Design review of an antibody Fv against a DUF559 domain-containing protein

The target was a DUF559 domain-containing protein, or possibly one domain of it: MTEPLPTYHTDEMPSEPERAFLTHWHQLASGYPEPLCQENGGELLFATEVGRKFRFDFAWPKLRVAVEIDGGQWKSKGGRHARDTDREKHNCAVSLGWYVLRYSPEMVESDPVRMIREVVSLLKRRLDE

The starting heavy and light chains, each numbered sequentially, were: VH: QVQLKQSGPGLVQPSQSLSITCTVSGFSLTSYSVHWVRQSPGKGLEWLGVIYKGGDIAYNTPFTSRLSINKDNSKSQVFFKMNSLQSNDTAIYYCARMISPKRNESSYWGQGTLVTVSA VL: DILLTQSPVILSVSPGERVSFSCRASQSVVNNLHWYQQRTNGSPRLLIKYASTLDSGIPSRFSGSGSGTDFTLSINSVESEDIADYYCQQDFFGPFTFGAGTKLELK

All structures, and all verdicts on whether binding rose, fell or held, were computed rather than measured.

The first step made three substitutions: heavy Y52→S, light N32→K and light G94→D. The predicted outcome was a steep decline, with no reliable bound pose. Heavy Y52 had hydrogen-bonded to the backbone of target G31 and rested against target P33 and L127. Light G94 had made a backbone-to-backbone hydrogen bond with target L28, while light N32 only grazed target K124. No single substitution could be blamed, and the starting design remained the baseline.

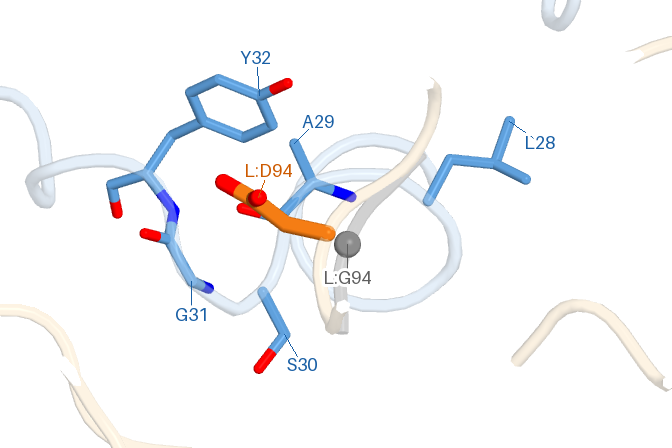
Light G94→D, overlaid on the earlier pose near target L28 to Y32, with old side chains gray, new ones orange and target residues blue throughout the close-ups. In every panel, a dashed line is a polar contact in that particular model; a bond that most other predictions lack is treated as absent in the text.

Heavy A58→L was flagged as sharply down in predicted affinity. The alanine had sat against target G31 and Y32, and the leucine variant could not be placed with confidence. A methyl group probably fitted where a longer, branched side chain did not.

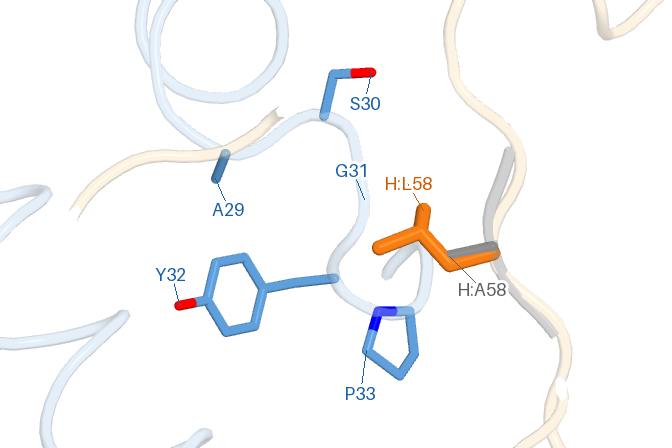
Heavy A58→L, overlaid on the earlier pose beside target A29 to P33.

With light G94→V, the Fv was predicted to be a far looser partner, and it had no dependable pose. Glycine can bring its backbone very close to another chain, so valine may have obstructed the approach needed for the hydrogen bond with target L28.

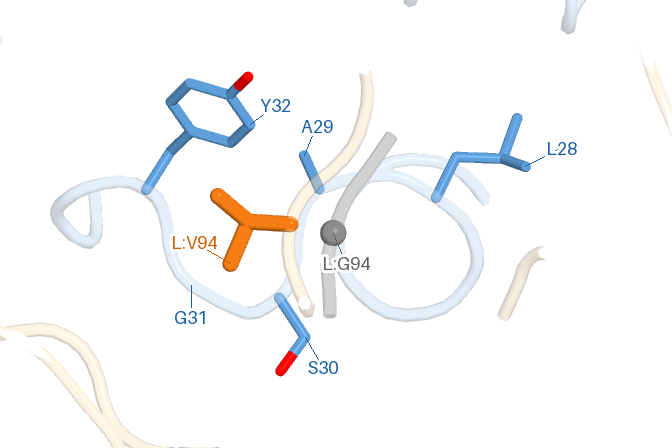
Light G94→V, overlaid on the earlier pose beside target L28 to Y32.

For heavy Y52→L, the computed call was that binding fell steeply. No trustworthy pose remained. Leucine kept hydrophobic character but lacked both the flat ring that lay against target P33 and L127 and a donor for the backbone of target G31. Either loss could have mattered.

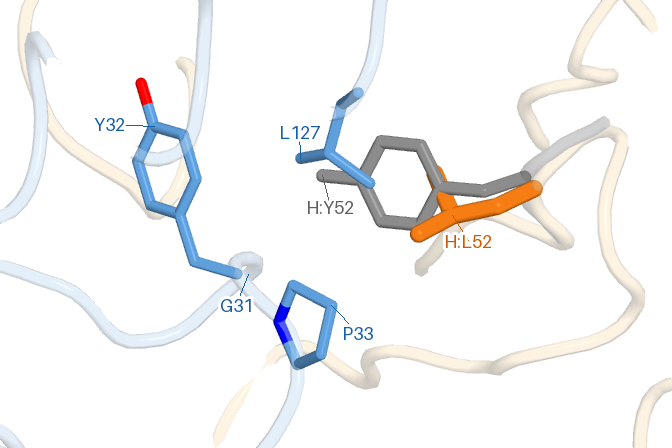
Heavy Y52→L, overlaid on the earlier pose near target G31, Y32, P33 and L127.

Next to the baseline, the heavy S100→D variant was predicted to bind about equally well. Serine had only brushed target D128. Aspartate put a like charge near it, and light F93 lost its contact with target V113. Neither effect carried an evident cost, perhaps because the carboxylate could face solvent. The substitution was not kept.

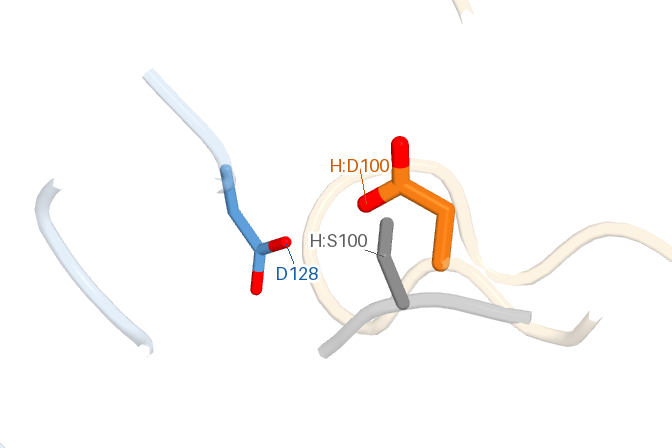
Heavy S100→D beside target D128.

The light G94→S variant fell far short of the baseline in modelled binding and had no convincing pose. Since even a small polar side chain failed, valine's bulk was not the whole explanation. The bond to target L28 may have required either no side chain at all or a backbone conformation that glycine adopts most easily.

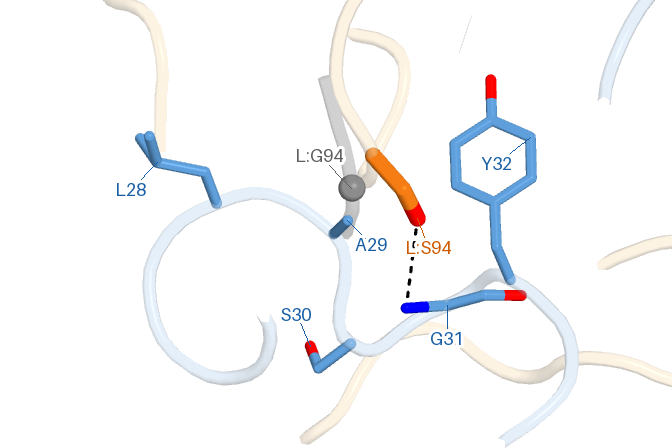
Light G94→S beside target L28 to Y32.

The next step introduced heavy P101→T, and the predicted outcome was an improvement. Proline had simply leaned on target D128. Threonine kept that contact, reached target K124, and hydrogen-bonded to D128 through both its backbone and its side chain. Proline has neither a backbone NH nor a hydroxyl, so supplying these donors beside an acidic residue plausibly explained the gain. This variant became the baseline.

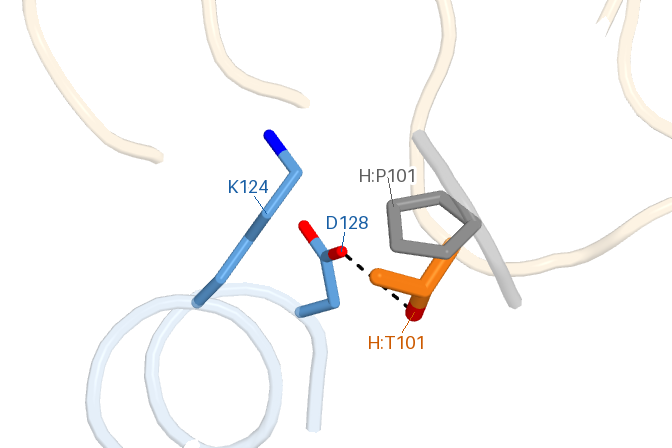
Heavy P101→T with target K124 and D128.

Heavy Y52→F, heavy R103→Y and light G94→V together were flagged as far down in predicted affinity, with no reliable pose. Phenylalanine removed the hydroxyl available to bond with target G31, and heavy R103 had made no lasting target contact. Light G94→V had already been damaging alone, so this step said little about the other two substitutions.

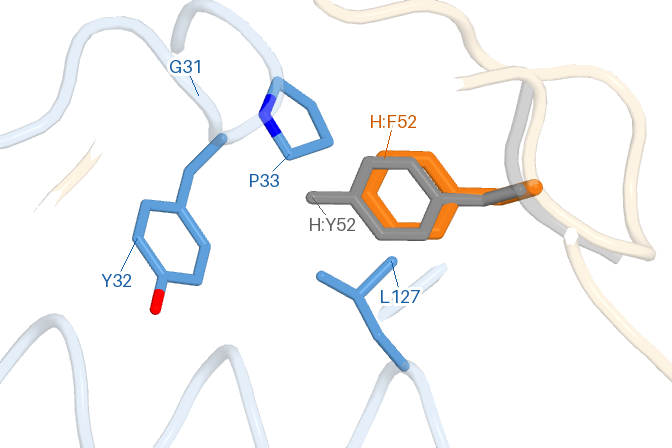
Heavy Y52→F, overlaid on the earlier pose near target G31, Y32, P33 and L127.

With heavy K53→R, G54→L and I99→V, the Fv was expected to be a tighter partner. Heavy K53 had hydrogen-bonded to the backbone of target D128 and E129. Arginine instead bonded to the backbone of target R126, L127 and E129 and lay against the last two, consistent with a guanidinium group serving several carbonyls at a helix end. Heavy G54 had hardly reached target K62, whereas L54 packed against it and made a backbone hydrogen bond. Neither residue at heavy 99 held a steady target contact.

Elsewhere, heavy S100 settled against target D128 and light V30 against target R117, while heavy A58 lost touch with target Y32. The new bonds offered a likely explanation, but the gain belonged to the three substitutions as a set, and all were carried into the baseline.

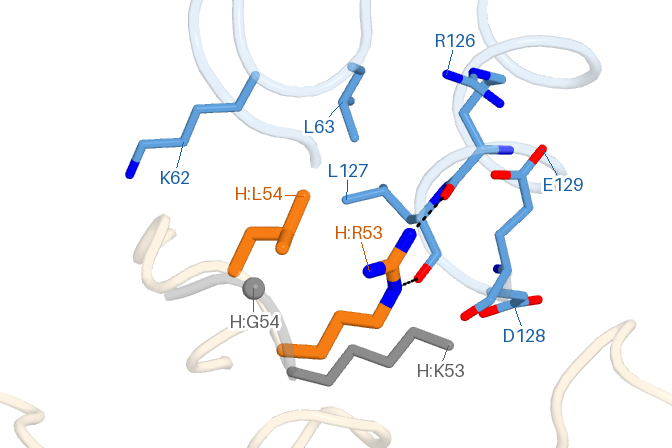
Heavy K53→R and G54→L with target K62, L63 and R126 to E129.

For heavy K102→R, the computed call was that binding stayed roughly level. Both side chains lay against target D128 and E129, and arginine added a hydrogen bond to the D128 backbone. Either long, basic residue seemed to suit this acidic end of the target, and lysine was retained.

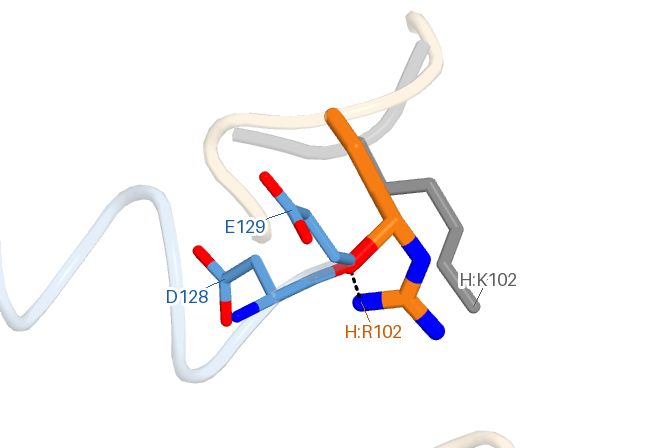
Heavy K102→R with target D128 and E129.

Against the baseline, a variant carrying heavy V50→L, heavy Y52→R and light N32→G was predicted to bind much worse. Heavy R52 kept the hydrogen bond to target G31 and the contact with P33, but lost tyrosine's packing on target Y32 and L127. Neighboring heavy R53 lost its bond to target R126 and its hold on E129. Heavy 50 only skimmed target G31 either way, light G32 gave up a faint contact with target K124, and light Q27 gained one with target V113. The losses suggested that a hydrogen bond could not stand in for the ring, although no substitution was isolated.

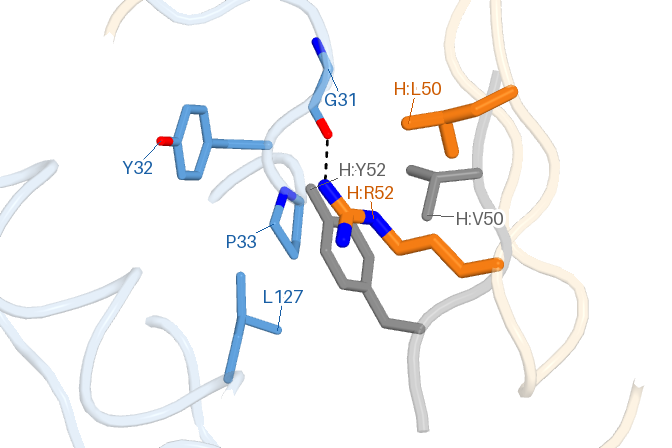
Heavy Y52→R and V50→L near target G31, Y32, P33 and L127.

The heavy Y52→W variant roughly matched the baseline in modelled binding. Tryptophan reproduced both the bond to the target G31 backbone and the packing on target Y32, P33 and L127, although heavy R53 no longer rested on target E129. Set beside the leucine result, this suggested that the position needed an aromatic ring, probably with a donor. Tyrosine stayed.

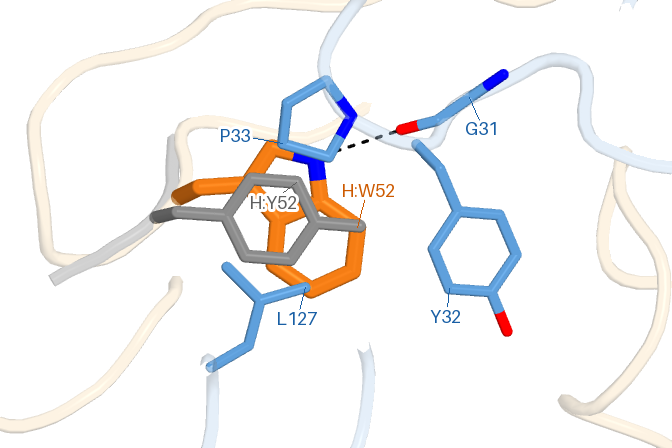
Heavy Y52→W with target G31, Y32, P33 and L127.

Heavy R53→P came next, and the predicted outcome was a decline. Proline made no lasting target contact, giving up all of arginine's bonds to the backbone of target R126, L127 and E129. The heavy S100 contact with target D128 and the light V30 contact with target R117 also went, while heavy A58 regained target Y32. The result supported a real role for the long donor side chain, though proline may also have distorted the loop.

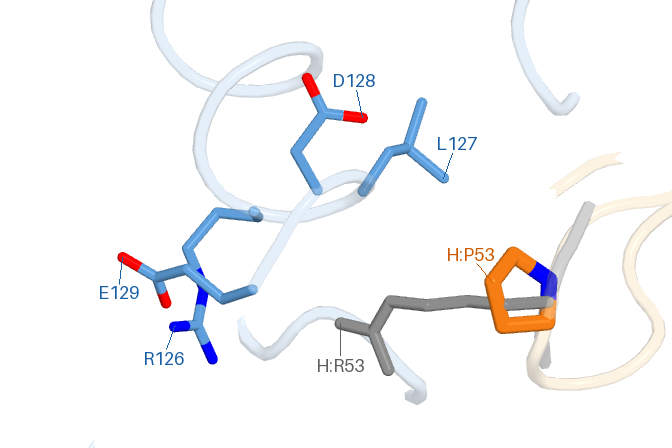
Heavy R53→P near target R126 to E129.

Light F92→L was flagged as up in predicted affinity. Phenylalanine had touched target R117, V120 and S121. Leucine touched only R117 but preserved the backbone hydrogen bond to target Y32. Heavy K102 gained a bond to the target D128 backbone, while heavy R53 stopped packing on target E129 and light V30 on target R117. These contacts did not clearly explain the gain. The variant became the baseline.

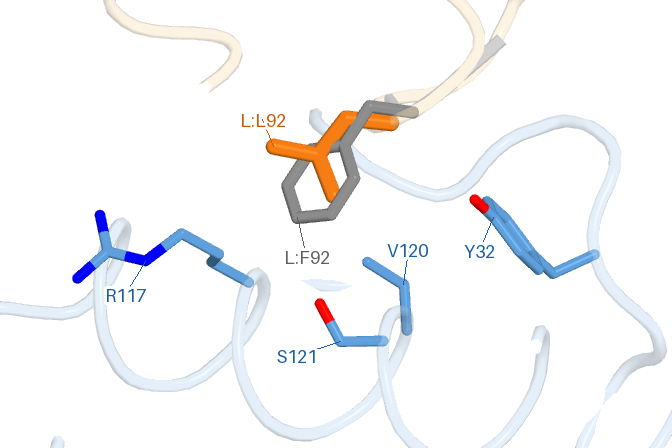
Light F92→L with target Y32, R117, V120 and S121.

With light G94→N, the Fv was predicted to be a much looser partner. Asparagine hydrogen-bonded to the backbone of target G31 and pressed against G31 and Y32, but the bond to target L28 disappeared, as did the packing of light F96 on target Y32. The new contacts evidently did not repay those losses. As with valine and serine, adding a side chain seemed to disturb a close backbone fit.

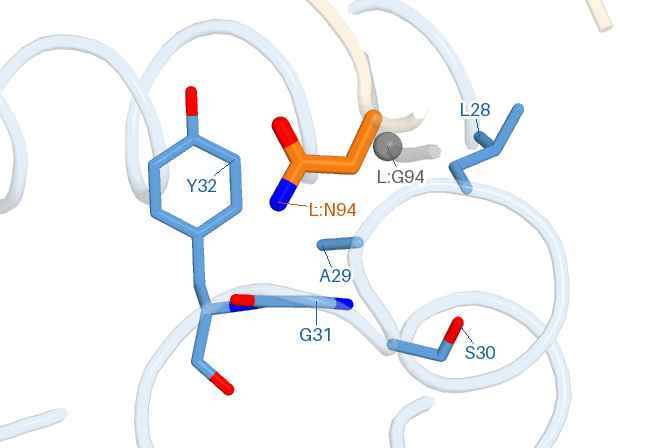
Light G94→N beside target L28 to Y32.

The best design overall carried heavy K53→R, G54→L, I99→V and P101→T with light F92→L. It was predicted to bind far better than the start, through a confidently modelled interface, and its sequences were: VH: QVQLKQSGPGLVQPSQSLSITCTVSGFSLTSYSVHWVRQSPGKGLEWLGVIYRLGDIAYNTPFTSRLSINKDNSKSQVFFKMNSLQSNDTAIYYCARMVSTKRNESSYWGQGTLVTVSA VL: DILLTQSPVILSVSPGERVSFSCRASQSVVNNLHWYQQRTNGSPRLLIKYASTLDSGIPSRFSGSGSGTDFTLSINSVESEDIADYYCQQDLFGPFTFGAGTKLELK

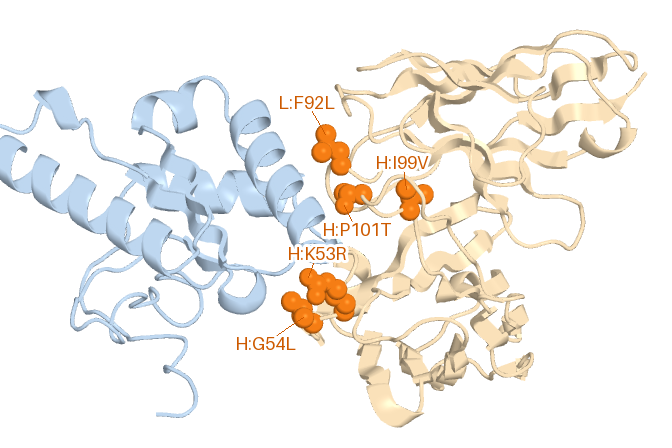
The final complex, with the target pale blue, the binder pale orange and the side chains that differ from the start as orange spheres.

The predictions favored a close fit around target L28 to P33. That meant glycine at light 94 for the backbone bond to L28, a small alanine at heavy 58, and tyrosine or tryptophan at heavy 52 to bond with G31 and cover Y32, P33 and L127. Heavy W47 and light F93 and F96 added aromatic packing, and light D91 and heavy D56 formed salt bridges with target K124 and K62, though none of these was varied.

At target R126 to E129, the predictions favored hydrogen-bond donors: threonine at heavy 101, either lysine or arginine at heavy 102, and arginine at heavy 53, introduced alongside leucine at heavy 54 and valine at heavy 99. Beside target R117, leucine at light 92 was preferred to phenylalanine. The choices to avoid, on these predictions, were a side chain at light 94, extra bulk at heavy 58, a nonaromatic residue at heavy 52 and proline at heavy 53.